# Binder variants against a bacterial peptidase A2 domain-containing protein

A serine on one strand of the target, a bacterial peptidase A2 domain-containing protein, met the starting binder in two ways: its backbone paired with a binder strand, and it also lay against a valine from a binder helix.

Target sequence: MTMNFRYRKFPVDQNNCPFPDKKSSLRPVIQIDFDSPNGGLSYLVLIDSGADYCLFHATIGEQLGLEIKKGTPLTFYGTSGEPQKAYFHNITFKIGGHEHVANVGFSYEMEKLAYGILGQDGFFDQWVVKFEYHKENVELKKI

Starting minibinder, 78 residues: SYKFESEEDKQLEVERLVEENLKLPVISKTDDGDAYIVVIDRDGNVYAAQIDPKITDVDSALVAGADVLEEQGVFKLN

Co-folded model of the target and the binder:
């Protein structure tokens, strides 16, 4: 089964950009969908091959009815060196209408990220991912 | 209100303003069948605009709610 998603455009600060004619950056940000006890939820996530894990904002987990801190804890360190925490839960969501089950970390400390993260364990272990940057397309093929 | 040559240009500018000022754009649907585009600014303030429940795409929901979100002071266009 194969699905295609467009890259999402993000503005660049032209006063702080090494490419003088560049007006936007492209990122492989896609939509995922949840069924929740209180209705439905649609959420944007970055496909990030540099991330070890899938990490979502804890507010998403709260809307799903999860007791966040009862998940398996993981301490991780950003470039700041300060410890940050995520709590892992096994959850179900949809990617392009296709059911996906993964162990995902929920963190209250993702305040500088506008989107969730799909990483190696929980996403890339289930999908062959083809980044077609020149076409602004990302292709997902179920393993 | 926005002045744009195309719907795609409006979508890009709304997404630009979201990226610069906001986090966590989400469609939230209630059990009653109502739908909202919900956004959170960098200070943690939550804003919501009711949208057509047939809109299932976050980018389309942002465009649909943009005028209401602008009236709430979420962003300003030049």
């Amino acid at each position: 089964m194969t699905m295609n998603f467009r890259y999402r455009k993000f503005p660049v600060d032209q006063n702080n950009c090494p490419f003088p004619d560049k007006k936007s950056s492209l990122r492989p940000v896609i939509q995922i969908d949840f069924d929740s006890p209180n209705g439905g939820l649609s959420y944007l996530v970055l496909i990030d091959s540099g991330a070890d894990y899938c990490l979502f904002h804890a507010t998403i987990g709260e809307q799903l009815g999860l007791e966040i801190k009862k998940g398996t804890p993981l301490t991780f360190y950003g470039t700041s060196g300060e410890p940050q925490k995520a709590y892992f839960h096994n959850i179900t969501f949809k990617i392009g209408g296709h059911e996906h089950v993964a162990n995902v970390g929920f963190s209250y400390e993702m305040e500088k990220l506008a989107y969730g993260i799909l990483g190696q364990d929980g996403f890339f272990d289930q999908w062959v991912v083809k980044f077609e940057y020149h076409k602004e397309n990302v292709e997902l093929k179920k393993i | 209100s926005y002045k744009f040559e195309s719907e795609e240009d409006k979508q890009l500018e709304v997404e630009r303003l979201v990226e610069e000022n906001l986090k966590l754009p989400v469609i939230s649907k209630t059990d009653d069948g109502d739908a909202y585009i919900v956004v959170i600014d960098r200070d943690g303030n939550v804003y919501a605009a009711q949208i057509d429940p047939k809109i299932t795409d976050v980018d389309s929901a942002l465009v649909a709610g943009a005028d209401v979100l602008e009236e709430q002071g979420v962003f300003k266009l030049n």

That serine was target S42. None of these binders was made or assayed, so every structure and binding outcome here is a computed prediction. Each candidate was built from the incumbent, the best design at that point, and compared with it.

Candidate 1. V58->E changed the valine in the binder's second helix, which rested against target S42 and L44 and hydrogen-bonded through its backbone to target Q31. The predicted verdict was a loss. The variant could not be placed reliably on the target, probably because a longer, charged side chain did not suit a snug spot beside a leucine.

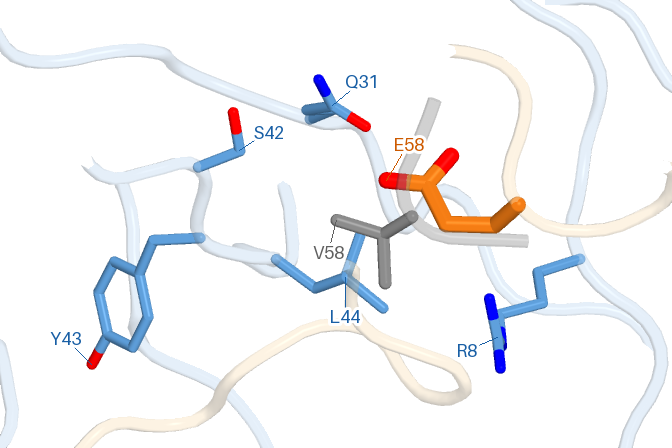
Binder V58->E near target Q31, S42 and L44, with the old side chain gray, the new one orange and target residues blue. Here and below, any dashes link polar atoms that lie close in one sampled model; the discussion ignores those that don't recur across predictions.

Candidate 2. L62->D changed a leucine in the same binder helix that had no consistent contact with the target. Predicted binding suffered. Again no dependable bound arrangement emerged. The leucine may have supported the binder's own fold, a role that aspartate, charged and poor at forming helices, would fill badly.

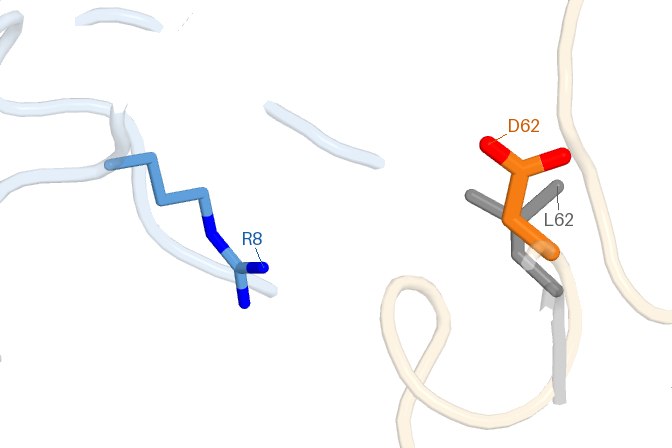
Binder L62->D, shown with target R8.

Candidate 3. K23->N replaced a lysine on the binder's first strand that lay against target E111. The change left modelled binding about as it was, and was not kept. The asparagine only grazed target L113, which suggested that the lysine's contact had contributed little.

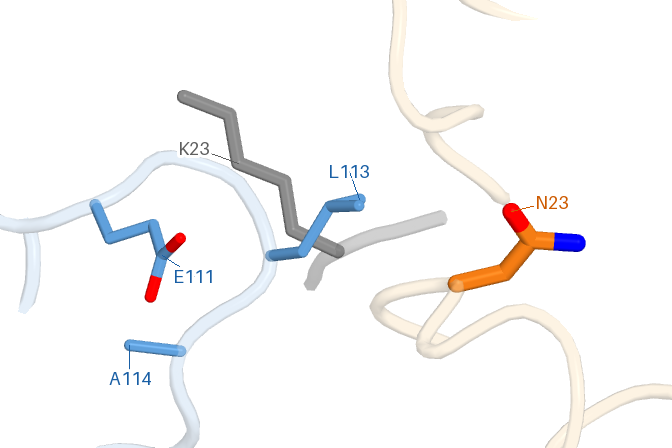
Binder K23->N near target E111, L113 and A114.

Candidate 4. D31->K reversed the charge of a binder loop residue that touched target N38 and hydrogen-bonded to the backbone of target G39. For this binder, the change was predicted to help binding, and the candidate became the incumbent. The lysine kept the N38 contact but lost the hydrogen bond, so the contacts did not explain the gain. Removing a negative charge beside this target loop may have been favorable.

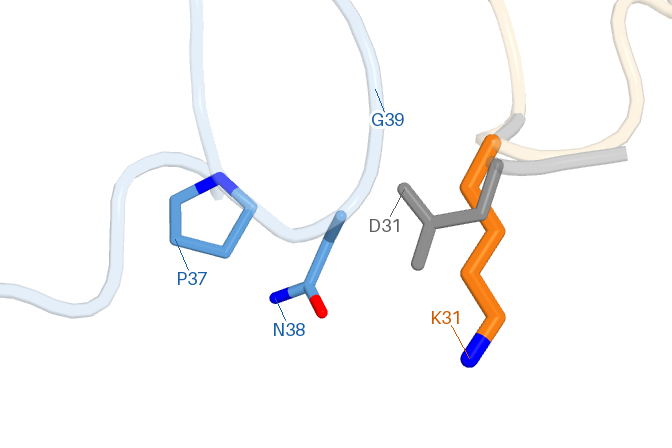
Binder D31->K beside target P37, N38 and G39.

Candidate 5. E19->D/L24->P changed a glutamate in the binder's first helix, then touching target P11, and a first-strand leucine that lay on target Y43 and H57. The modelled complex was less tight than the incumbent's. The aspartate only brushed target R27 and A114, while the proline contacted target Y43, H57 and A114. Proline lacks a backbone NH and may have distorted the strand, or the shorter acid may have lacked reach.

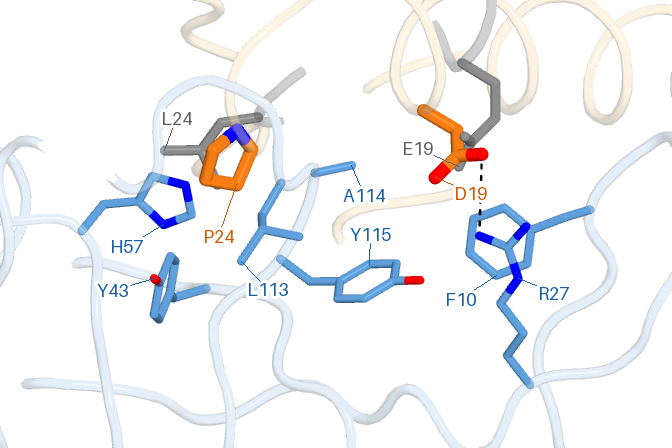
Binder E19->D/L24->P with target F10, R27, Y43, H57 and A114.

Candidate 6. V58->E was tried on the incumbent carrying K31, where the binder's valine touched target Q31, S42 and L44 and kept its backbone hydrogen bond to Q31. The change greatly weakened predicted affinity. As before, the glutamate variant had no reliable placement, supporting the inference that this spot did not tolerate an acid.

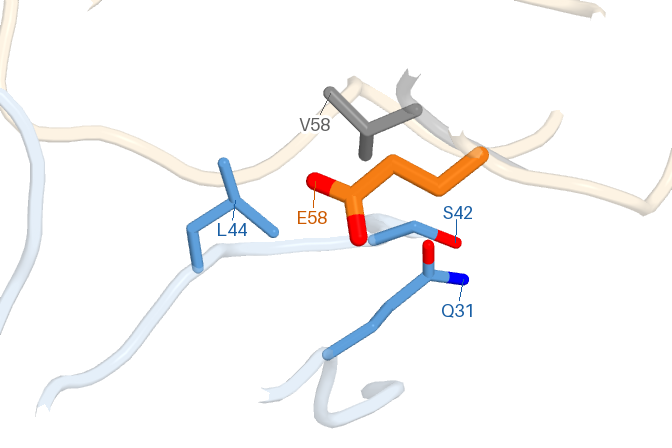
Binder V58->E among target Q31, S42 and L44.

Candidate 7. V26->F enlarged a residue on the binder's first strand that sat against target L41 and I60. The computed verdict was a gain, and the change was carried forward. The phenylalanine kept both contacts and also reached target Q63. Its ring probably covered more of the nonpolar surface between the target's strand and helix.

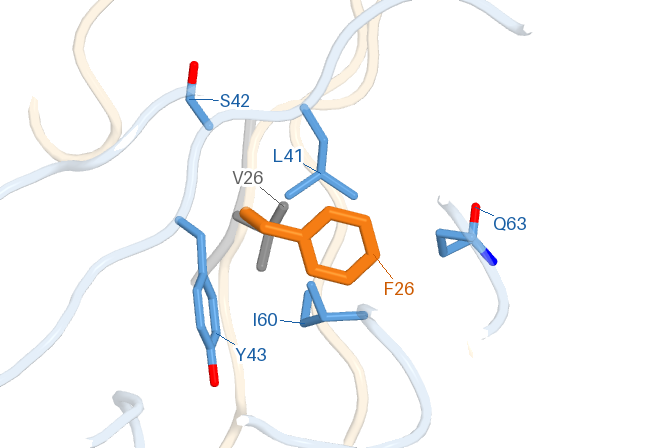
Binder V26->F with target L41, Y43, I60 and Q63.

Candidate 8. F26->L replaced the binder ring that touched target L41, I60 and Q63. Binding suffered in the prediction, so F26 stayed. The leucine contacted target L41, Y43 and I60 but not Q63. Elsewhere, binder L24 lost target I60, and binder E19 gained target P11. Being nonpolar was apparently not enough here, and the ring's size or flat shape probably mattered.

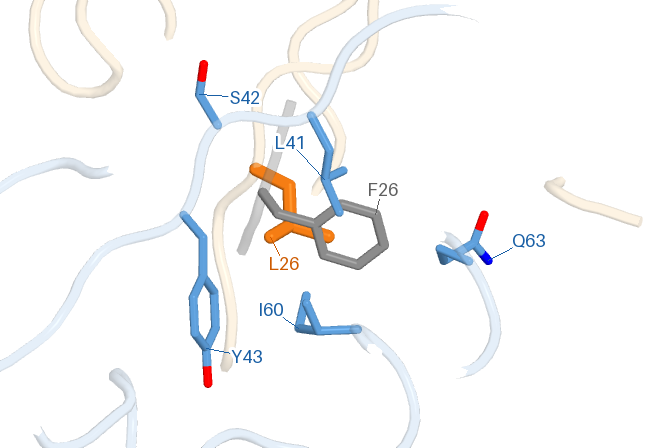
Binder F26->L with target L41, Y43, I60 and Q63.

Candidate 9. L22->I swapped a binder loop leucine, which rested on target K112, for its isomer. The swap left expected binding much the same and was not retained. The isoleucine only skimmed target A114, while binder L24 picked up target T59. Side-chain shape at position 22 seemed to matter little.

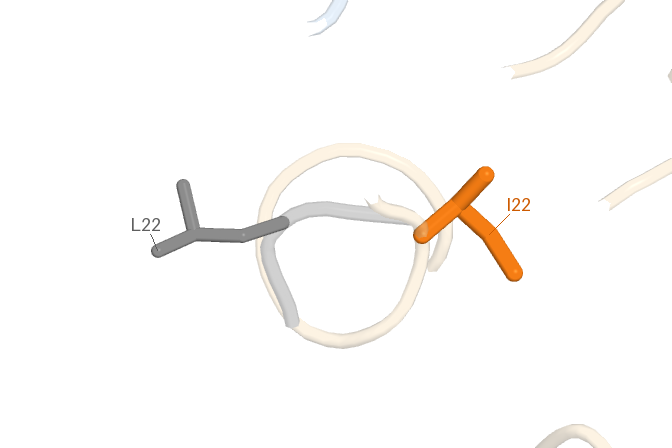
Binder L22->I, with no target residue close enough to be drawn.

Candidate 10. L12->R/F26->S changed a leucine in the binder's first helix that lightly touched target K9 and P11, along with the ring lying on target L41, I60 and Q63. The pair was predicted to hinder binding severely. No trustworthy complex was obtained. A small polar serine would leave the nonpolar patch uncovered, and arginine might be repelled by target K9, but the two effects were not separated.

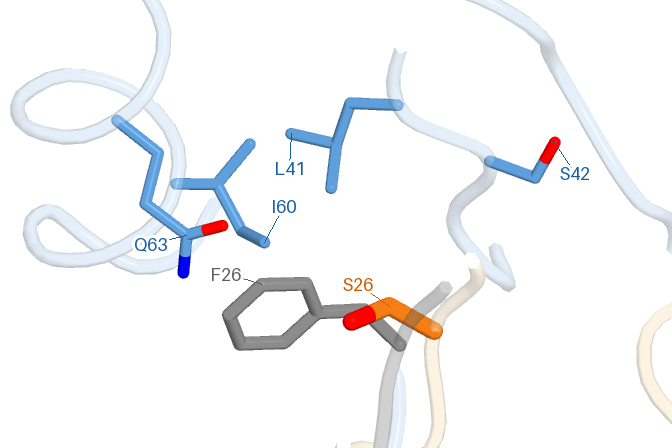
Binder F26->S with target L41, S42, I60 and Q63.

Candidate 11. S28->G/R42->M changed a serine on the binder's first strand that grazed target G40 and a binder loop arginine that brushed target E111 and K112. The variant was modelled to bind far less tightly than the incumbent. The glycine still grazed G40, the methionine settled against K112, and binder L24 gained target T59, none of which explained the loss. Glycine may have loosened the pairing strand, though the arginine's removal could also have been responsible.

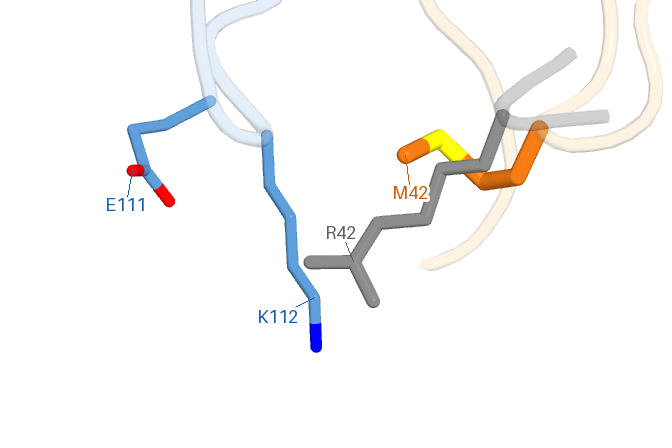
Binder R42->M near target E111 and K112.

Candidate 12. E15->M/K29->R changed a glutamate in the binder's first helix, in faint contact with target K9, and a first-strand lysine that touched target G40 and paired with its backbone. Predicted affinity improved, and both changes entered the incumbent. The methionine lay against target F10, while the arginine kept the G40 contacts and added a hydrogen bond to target S42. Binder E8 also gained a salt bridge to target K9, and binder L12 and R42 met target F10 and E111, respectively. Nonpolar cover for F10 or the added hydrogen bond could have helped, but neither change was tried alone.

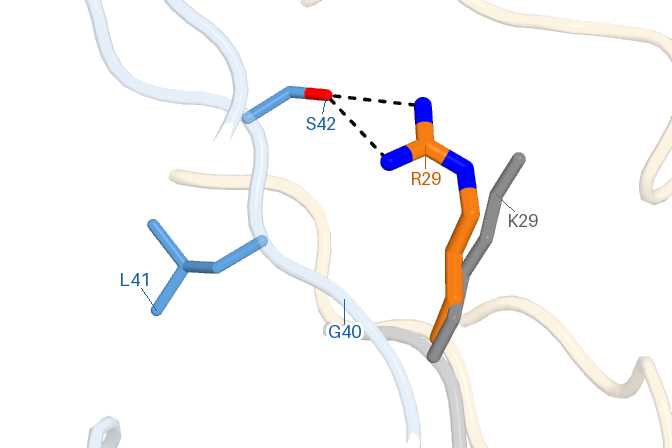
Binder K29->R alongside target G40, L41 and S42.

Candidate 13. K23->L replaced the lysine on the binder's first strand that by then only brushed target A114. The predicted verdict was a large gain, and the candidate became the incumbent. The contacts did not account for it: the leucine also just brushed A114, and binder L22, L24 and R42 lost their contacts with target K112, Y43 and E111, respectively. Asparagine had been neutral here in the starting design, so removing the charge was probably not the whole reason. Leucine may have steadied the binder's strand or its local packing.

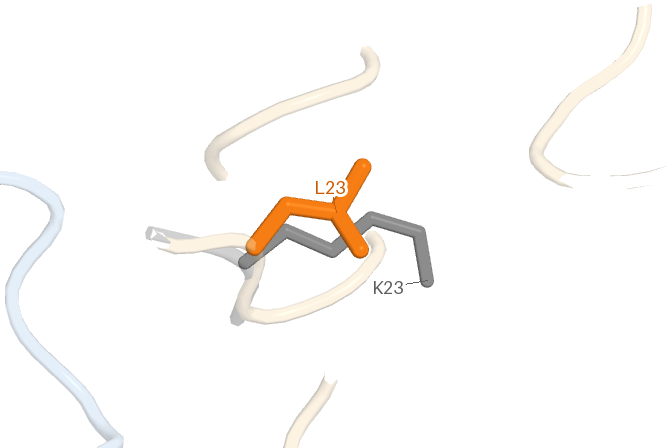
Binder K23->L, with no target residue near enough to be shown.

Candidate 14. M15->D/R16->K changed neighbors in the binder's first helix, the methionine lying on target F10 and P11 and the arginine on P11. Computed binding suffered. The lysine kept P11, but the aspartate traded the nonpolar contacts for a salt bridge with target R8. Binder D57 lost its own bridge to R8, while binder D59 gained packing against it. The new bridge may simply have displaced an existing one while leaving F10 less covered, although a cost from R16->K could not be excluded.

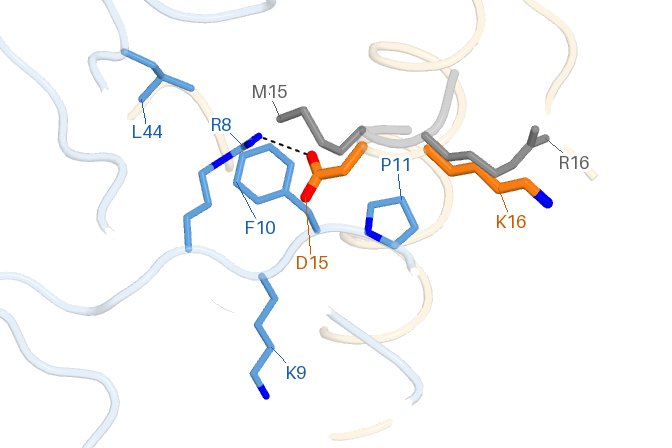
Binder M15->D/R16->K with target R8, K9, F10 and P11.

Candidate 15. K31->Q removed the charge from the binder loop residue resting on target N38. The change was predicted to be about binding-neutral, and K31 stayed. The glutamine kept N38 and hydrogen-bonded to the backbone of target P37. Since an uncharged residue served about as well, the earlier gain here probably came from losing aspartate rather than from adding a positive charge.

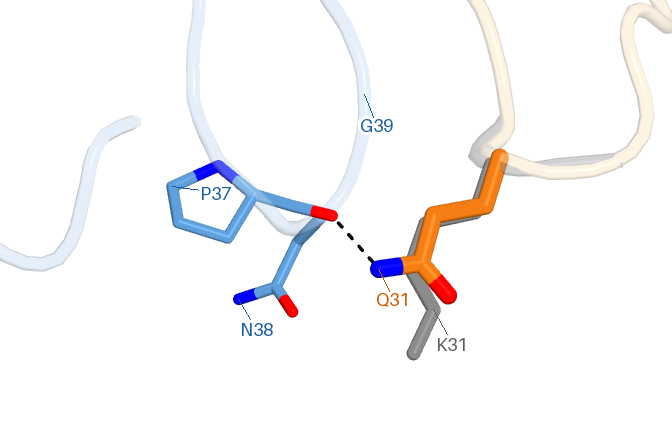
Binder K31->Q beside target P37, N38 and G39.

Candidate 16. L22->H changed the binder loop leucine, now in only marginal contact with target E111 and K112. Expected affinity stayed much as it was, and the incumbent stood. The histidine made the same faint contacts. Together with the isoleucine result, this suggested a tolerant position at the rim of the interface.

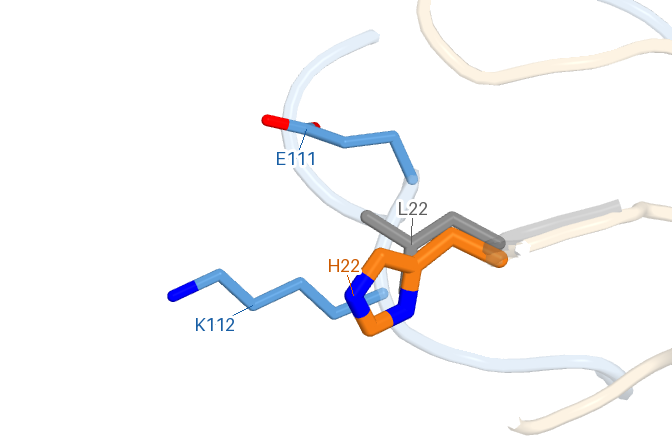
Binder L22->H near target E111 and K112.

The best design overall was candidate 13, carrying E15->M/K23->L/V26->F/K29->R/D31->K. It was predicted to bind far better than the start, and its interface was modelled with confidence.

Final sequence: SYKFESEEDKQLEVMRLVEENLLLPFISRTKDGDAYIVVIDRDGNVYAAQIDPKITDVDSALVAGADVLEEQGVFKLN

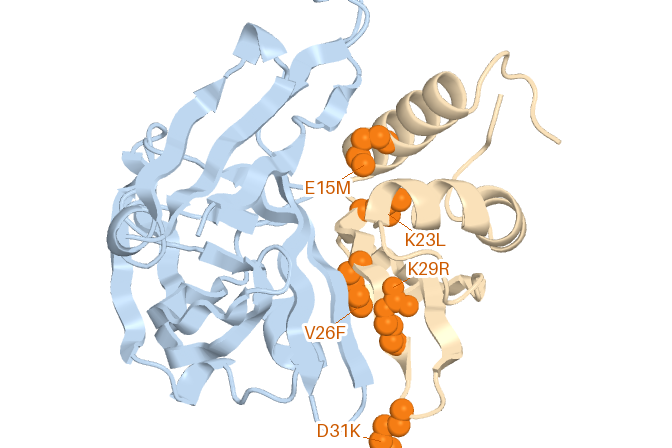
The whole final complex, with the target pale blue, the binder pale orange and the side chains that differ from the start as orange spheres.

The predictions favored a binder strand paired with the target's, joining the backbones of binder I27 and R29 to target S42 and G40, with nonpolar side chains around it. Binder position 26 did best with an aromatic ring over target L41, I60 and Q63. Binder L24 lay on target H57 and I60, and the compact binder V58 fitted against target S42 and L44. In the best design, binder L12 and M15 covered target F10 and P11, while acids met the target's basic residues: binder E8 with K9, E19 with R27, and D57 and D59 with R8.

The predictions also favored leucine at binder position 23, for reasons the contacts did not reveal, and lysine or glutamine over aspartate at 31. They argued against acids at binder positions 58 and 62 and against smaller side chains at 26. Proline at 24, glycine at 28 and aspartate at 15 also looked worth avoiding, with less certainty because each came with a second change.